The target is the catalytic domain of a dual specificity phosphatase from Planctomycetaceae, and the binder is a 125-residue nanobody.

Target sequence: MRPIIEGLVWVGNARDARSLPQLHHAGIRVVVDLAIDEPAAQLSRDLAYCRFPLMDGAEQSDSMLFLAVATVQECLKGGVPTLVACSGGMSRSPAVVAVAIARWIRD

Starting nanobody: EVQLLESGGGLVQPGGSLRLSCAASGRTSRILVMGWFRQAPGKGREFVATILTKARRTYYGDSVKGRFTISRDNSKNTAYLQMNSLRAEDTAVYYCAASRRIFPSPKDEDSYDYWGQGTQVTVSS

The site brings together the target's strand residues Ile4, Ile5 and Leu8, helix residues Leu76 to Gly78, Ile101, Trp104 and Ile105, and loop residues Glu6, Gly7, Gly79 and Asp107. Numbering runs sequentially along each chain, without an antibody scheme.

Every structure and effect here is computed, and none has been checked by experiment. Each mutant is built on, and compared with, the working design, meaning the best one so far.

## Mutant 1: K54R, A55S, R56Y

Q: The starting nanobody has no reliable placement on the target, so its CDR2 residues Lys54, Ala55 and Arg56 have no defined partners. Do K54R, A55S and R56Y hurt predicted binding?

A: Yes, they do. The mutant cannot be placed reliably either, so no contact explains the drop.

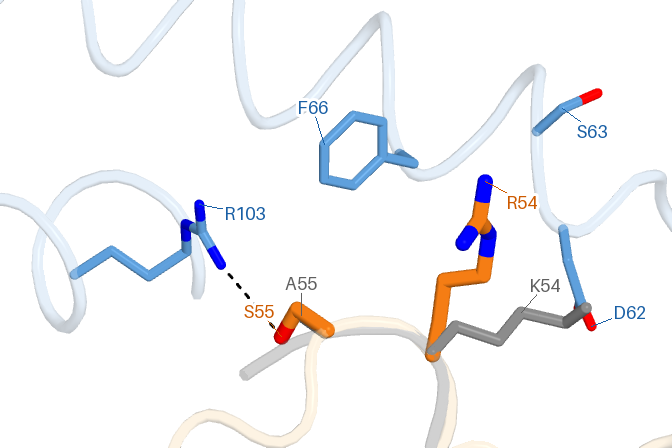
K54R and A55S near the target's Asp62, Ser63, Phe66 and Arg103, with the old binder laid onto the new pose, old side chains gray, new ones orange and target residues blue. The close-ups each come from a single predicted structure, whose polar contacts are dashed; the text follows the consensus of the predictions, so the two can differ.

## Mutant 2: R57K, Y59M, S105A

Q: The binder's Arg57 and Tyr59 in CDR2 and Ser105 in CDR3 also lack defined partners. Is the R57K, Y59M, S105A mutant predicted to be a stronger or a weaker binder?

A: A weaker one. Its position remains uncertain, and the three effects cannot be separated.

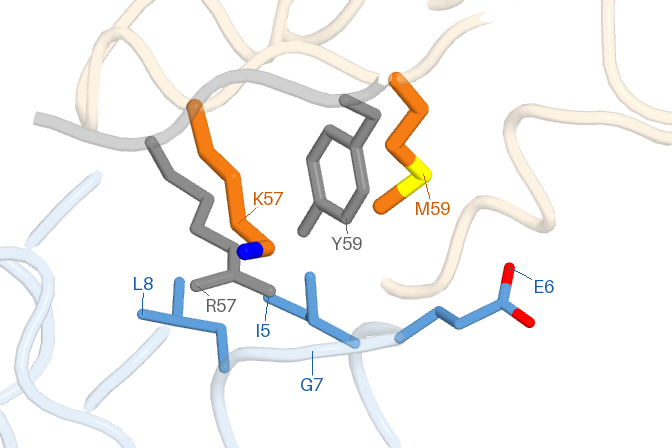
R57K and Y59M beside the target's Ile5, Glu6, Gly7 and Leu8.

## Mutant 3: R56P, R100E, P104L

Q: Would R56P in CDR2, with R100E and P104L in CDR3, all at positions without established contacts, hurt the binder's predicted grip?

A: No, they would improve it greatly, and this becomes the working design. The nanobody now has a defined position, with Pro56 against the target's Gly78 and Gly79, while its Glu100 and Leu104 make no lasting contact. Proline's compact, rigid ring may suit a surface of exposed glycine backbone, though any of the three substitutions could be responsible.

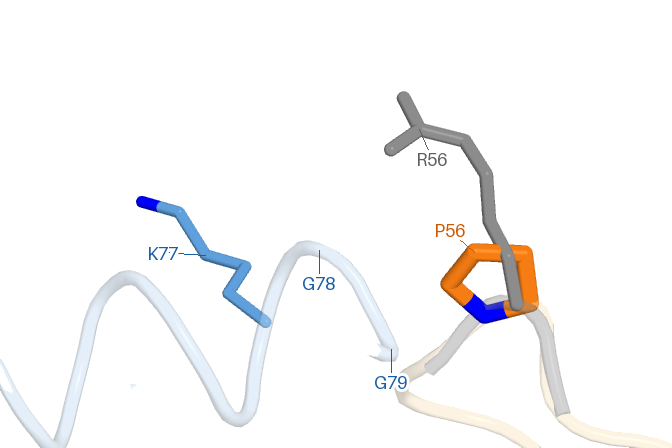
R56P beside the target's Lys77, Gly78 and Gly79.

## Mutant 4: S105K

Q: The binder's Ser105 only grazes the target's Glu6. Would S105K be expected to bind less well than the working design?

A: No, about as well, and it is not kept. Lysine also just grazes Glu6, so the opposite charges apparently form no useful salt bridge.

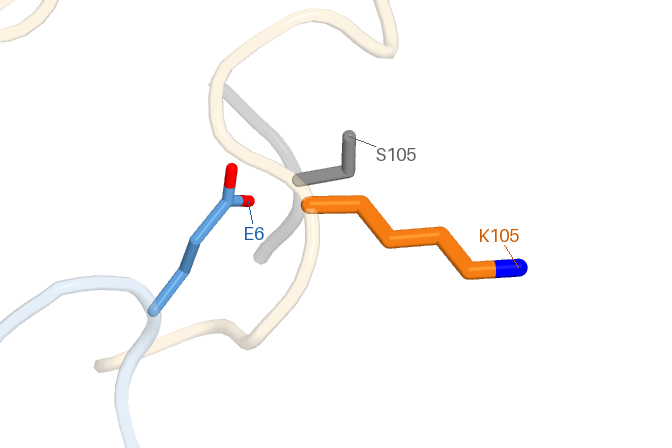
S105K near the target's Glu6.

## Mutant 5: Y59N

Q: The binder's Tyr59 rests against the target's Glu6 and hydrogen-bonds to its backbone. Does Y59N hurt predicted binding?

A: Yes, badly, and the placement becomes unreliable. Asparagine can form hydrogen bonds, but it probably lacks the reach and broad ring surface that tyrosine offers here.

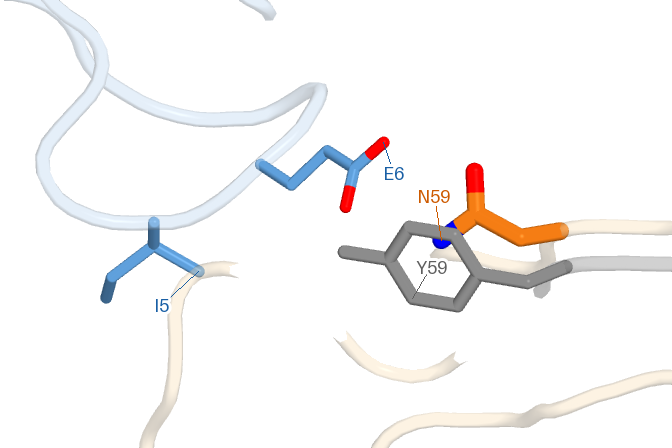
Y59N beside the target's Ile5 and Glu6.

## Mutant 6: L52F, K54R, R57P

Q: In CDR2, Leu52 brushes the target's Leu8 and Trp104. Lys54 lies against the target's Trp104 and Ile105, hydrogen-bonding to Trp104 through its own backbone and also to the backbone of Asp107. Arg57 contacts the target's Gly7 and bonds to its backbone. Do L52F, K54R and R57P make a stronger or a weaker predicted binder?

A: A much weaker one, with no dependable pose. Proline cannot donate a hydrogen bond and phenylalanine may crowd the site, but no substitution can be singled out.

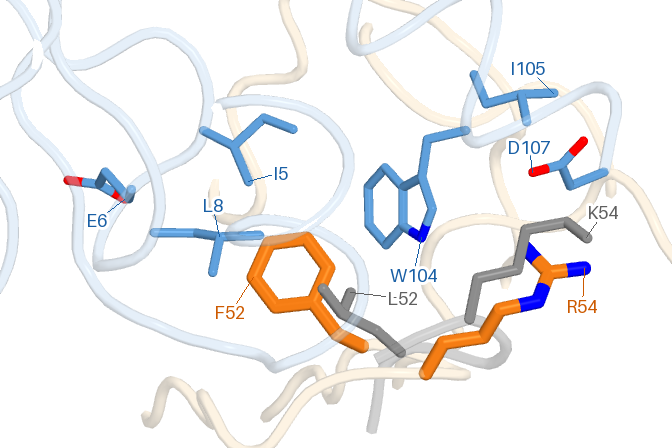
K54R and L52F with the target's Leu8, Trp104, Ile105 and Asp107.

## Mutant 7: R57K, S105K, Y112F

Q: The binder's Arg57 bonds to the target's Gly7 backbone, Ser105 skims Glu6, and Tyr112 in CDR3 has no regular partner. Would R57K, S105K and Y112F loosen the predicted grip?

A: No, they would improve it, and all three join the working design. Lys57, another long, positive hydrogen-bond donor, preserves the Gly7 interactions. Lys105 and Phe112 have no persistent contacts, and the binder's Phe103 loses touch with the target's Ile5. These contacts do not explain the gain, and S105K alone was neutral earlier.

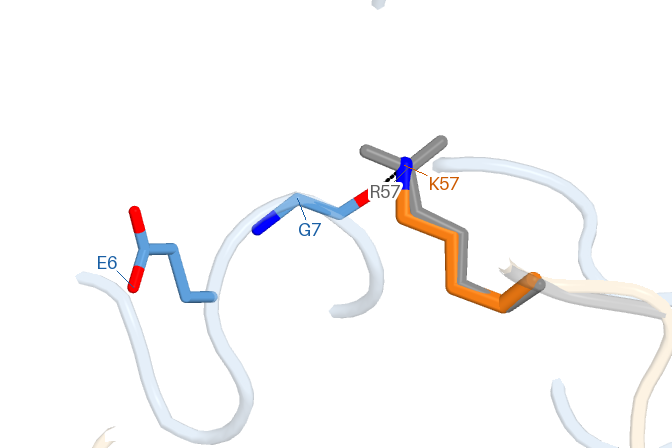
R57K beside the target's Glu6 and Gly7.

## Mutant 8: K54G, Y59Q, P106W

Q: The binder's Lys54 engages the target's Trp104, Ile105 and Asp107, while Tyr59 and CDR3's Pro106 both meet Glu6. Would the K54G, Y59Q, P106W mutant be expected to bind less well?

A: Yes, far less well, and it has no settled position. Removing the lysine side chain and the tyrosine ring plausibly weakens both sides of the interface, and the bulky tryptophan may contribute.

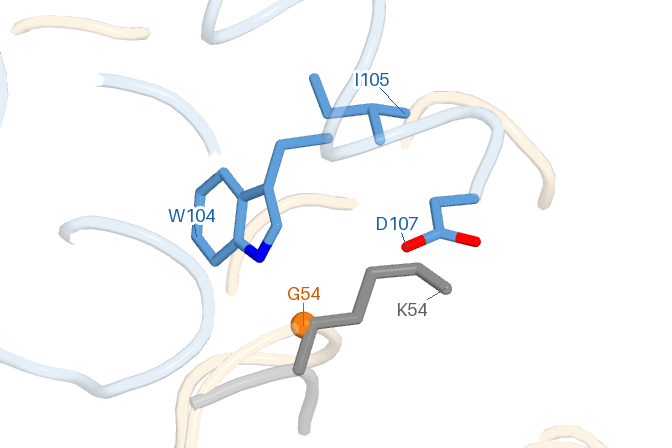
K54G beside the target's Trp104, Ile105 and Asp107.

## Mutant 9: Y59E

Q: The binder's Tyr59 still leans on the target's Glu6 and bonds to its backbone. Does Y59E hurt predicted binding?

A: Yes, severely. Glu59 loses Glu6 and merely brushes the target's Gly7, and a new hydrogen bond from the binder's Lys54 to the target's Ile105 backbone does not compensate. As with asparagine, losing the long aromatic side chain is the likely problem, perhaps compounded by repulsion between the glutamates.

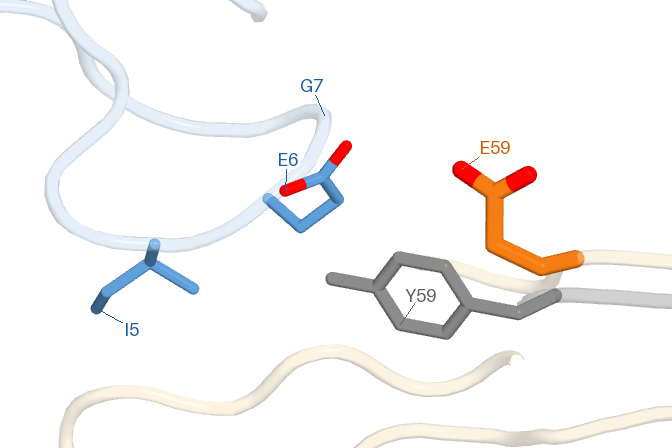
Y59E with the target's Ile5, Glu6 and Gly7.

## Mutant 10: L32S, K57N, Y59G

Q: Leu32 in CDR1 sits against the target's Ile105, while the binder's Lys57 and Tyr59 bond to the backbone of Gly7 and Glu6, respectively. Is the L32S, K57N, Y59G mutant a stronger or a weaker binder in the prediction?

A: A far weaker one that cannot be placed with confidence. All three side chains shrink, probably giving up hydrophobic contact and reach. Losing Tyr59 might be enough by itself.

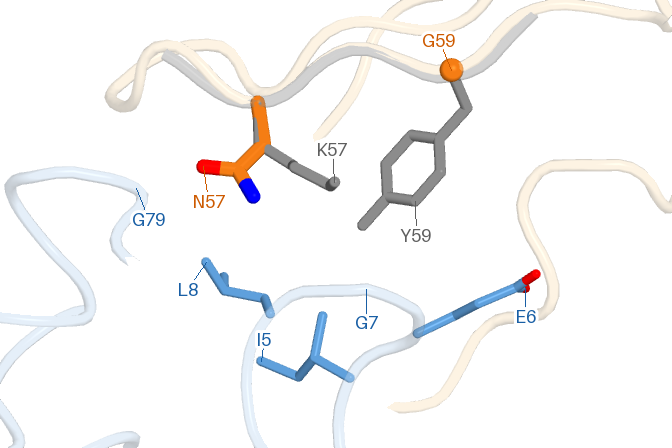
K57N and Y59G near the target's Glu6 and Gly7, with the mutant laid onto the earlier design's pose.

## Mutant 11: L52I, K54G, F103Y

Q: The binder's Leu52 lightly touches the target's Leu8 and Trp104, Lys54 spans Trp104, Ile105 and Asp107, and CDR3's Phe103 nestles against Ile4 and Ile101. Would L52I, K54G and F103Y hurt the modelled grip?

A: Yes, greatly, leaving the pose uncertain. Glycine strips away the lysine's side-chain contacts, and a tyrosine hydroxyl may be unwelcome among isoleucines, though neither idea is tested alone.

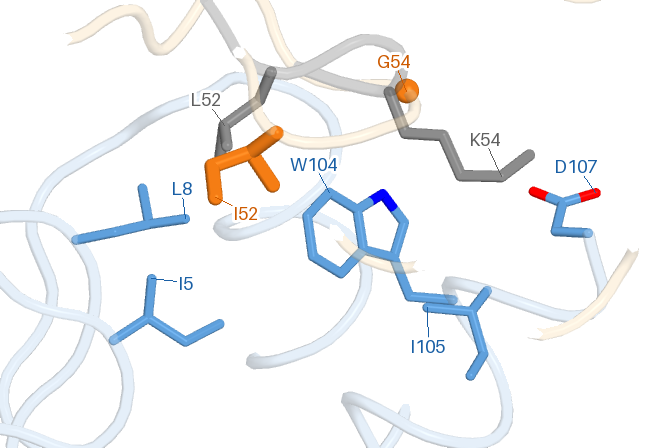
K54G and L52I with the target's Leu8, Trp104, Ile105 and Asp107.

## Mutant 12: L32M, A55G, Y59K

Q: The binder's Leu32 meets the target's Ile105, Tyr59 holds Glu6, and Ala55 lightly touches Leu76, Lys77, Gly79 and Trp104. Would the L32M, A55G, Y59K mutant be predicted to bind less well?

A: Yes, much less well, with no trustworthy placement. A positive charge near Glu6 does not rescue this combination. The missing tyrosine is again a suspect, and glycine may also loosen CDR2.

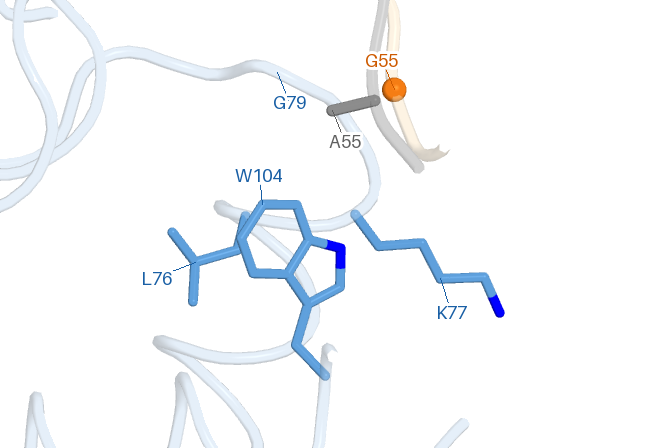
A55G near the target's Leu76, Lys77, Gly79 and Trp104, with the mutant laid onto the earlier design's pose.

## Mutant 13: R30S, P56D, K105S

Q: The binder's Pro56 lies against the target's Gly78 and Gly79, while Arg30 in CDR1 and Lys105 in CDR3 have no consistent partners. Do R30S, P56D and K105S hurt predicted binding?

A: Yes, by a wide margin. Ser30 stays out of contact, and Ser105 gains a hydrogen bond to the target's Glu6, but Asp56 only skims Lys77, Gly78 and Gly79. Losing proline's close fit is the likeliest cause, since serine and lysine at binder position 105 were earlier equivalent.

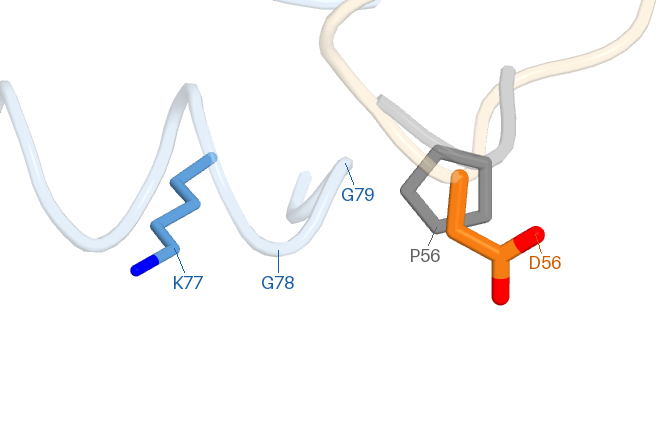
P56D beside the target's Lys77, Gly78 and Gly79.

## Mutant 14: R101N

Q: The binder's Arg101, in CDR3, makes no sustained contact with the target. Which better describes R101N: a stronger predicted binder, or a weaker one?

A: A stronger one, and it becomes the working design. Asn101 also stays out of contact, but the binder's Phe103 regains the target's Ile5. The benefit may be indirect, with a smaller, neutral residue letting CDR3 settle against the hydrophobic strand.

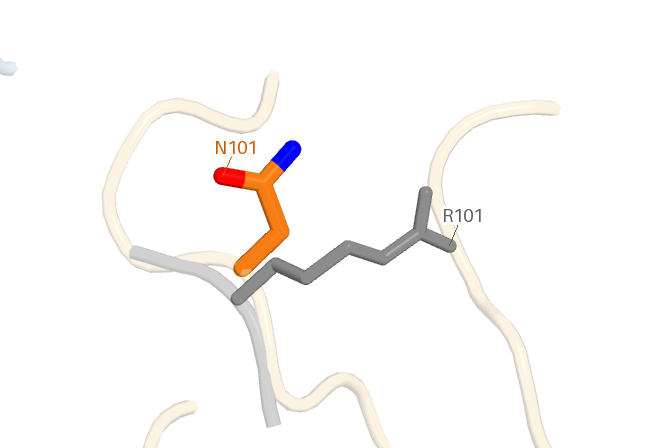
R101N, with no target residue close enough to be drawn.

## Mutant 15: P106Y

Q: The binder's Pro106 rests on the target's Glu6. Would P106Y hurt the predicted grip?

A: No, it should hold steady, and proline stays. Tyrosine keeps the contact and adds a hydrogen bond to Glu6. That bond may simply replace one to water, giving little net gain.

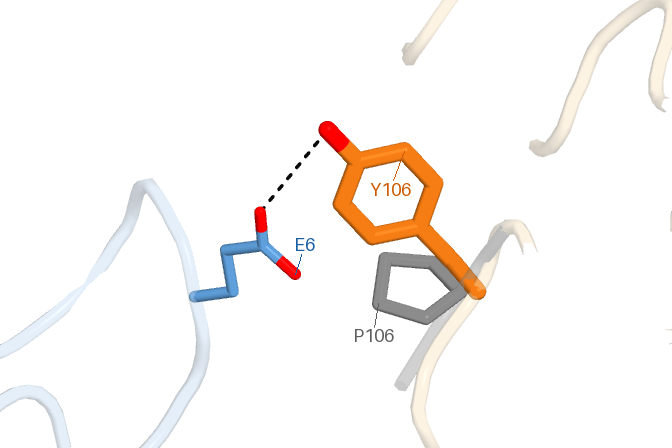
P106Y beside the target's Glu6.

## Mutant 16: A55V

Q: The binder's Ala55 makes glancing contact with the target's Leu76, Lys77, Gly79 and Trp104. Would A55V be expected to bind less well?

A: Yes, far less well, and the pose is no longer reliable. Alanine's light contacts probably mark a confined space, with too little room for valine's branched side chain.

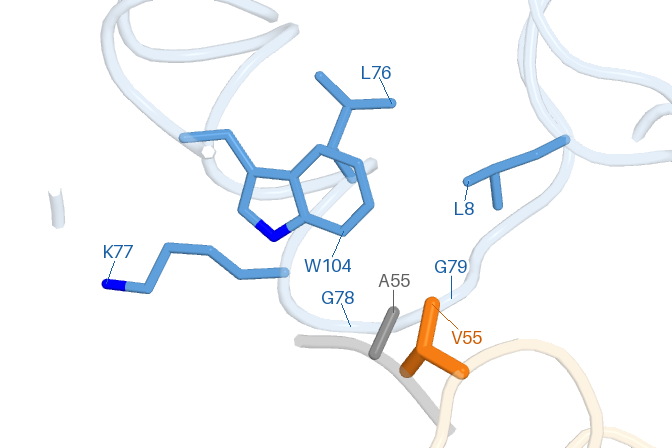
A55V among the target's Leu8, Leu76, Lys77, Gly78, Gly79 and Trp104.

## Mutant 17: K54V

Q: The binder's Lys54 lies along the target's Trp104 and Ile105, with hydrogen bonds to Trp104 and the Asp107 backbone. Does K54V hurt predicted binding?

A: Yes, it does. Val54 still touches Trp104 and bonds to it through the backbone, but loses Ile105 and Asp107. Lysine seems to fit by pairing a long hydrocarbon stem with a slender, hydrogen-bonding tip.

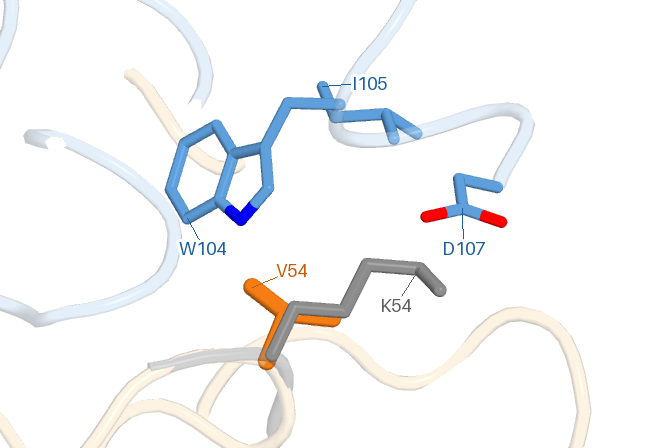
K54V beside the target's Trp104, Ile105 and Asp107.

## Mutant 18: L32F, P56W, I102F

Q: The binder's Leu32 contacts the target's Ile105, Pro56 covers Gly78 and Gly79, and CDR3's Ile102 tucks against Ile5, Trp104 and Ile105. Do L32F, P56W and I102F give a stronger or a weaker predicted binder?

A: A much weaker one, without a convincing pose. Three larger aromatic side chains probably overfill the interface, though their individual effects are unknown.

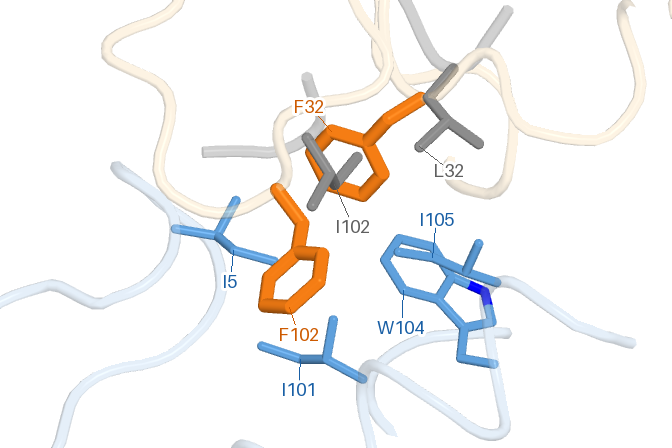
I102F and L32F with the target's Ile5, Ile101, Trp104 and Ile105.

## The final design

Mutant 14 is the best overall, carrying R56P, R57K, R100E, R101N, P104L, S105K and Y112F. It is predicted to bind far better than the starting nanobody, although confidence in its interface is only moderate.

Final sequence: EVQLLESGGGLVQPGGSLRLSCAASGRTSRILVMGWFRQAPGKGREFVATILTKAPKTYYGDSVKGRFTISRDNSKNTAYLQMNSLRAEDTAVYYCAASENIFLKPKDEDSFDYWGQGTQVTVSS

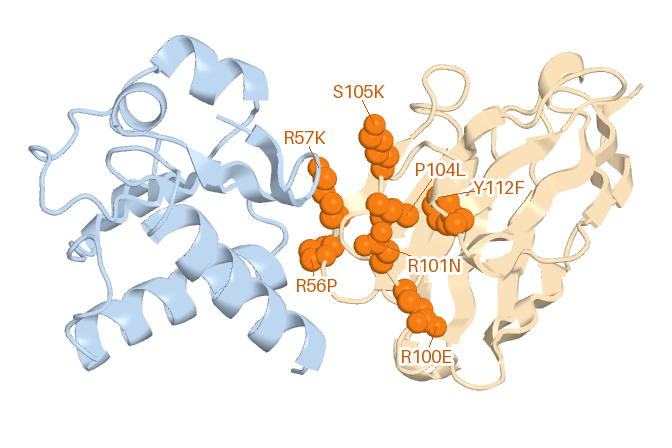
The whole final complex, with the target pale blue, the binder pale orange and side chains that differ from the start as orange spheres.

## What this target wants

The predictions favor a snug hydrophobic center, with the binder's Leu32, Ile102 and Phe103 together covering the target's Ile4, Ile5, Ile101, Trp104 and Ile105. These binder residues were changed only in combinations, so their exact requirements remain open. Nearby, asparagine is preferred to arginine at binder position 101, despite making no direct contact.

Around that center, the predictions favor CDR2 side chains that meet the target's backbone: tyrosine at 59 for Glu6, a long donor such as lysine or arginine at 57 for Gly7, and lysine at 54, running past Trp104 and Ile105 to Asp107. Compact residues suit the space between, with alanine at 55 and probably proline at 56 against the target's Gly78 and Gly79. Binder position 106 accepts proline or tyrosine beside Glu6.

The predictions argue against replacing Tyr59, shortening Lys54, enlarging Ala55 or adding several bulky rings at once. They also offer little reward for placing extra charges or hydrogen bonds near the target's Glu6.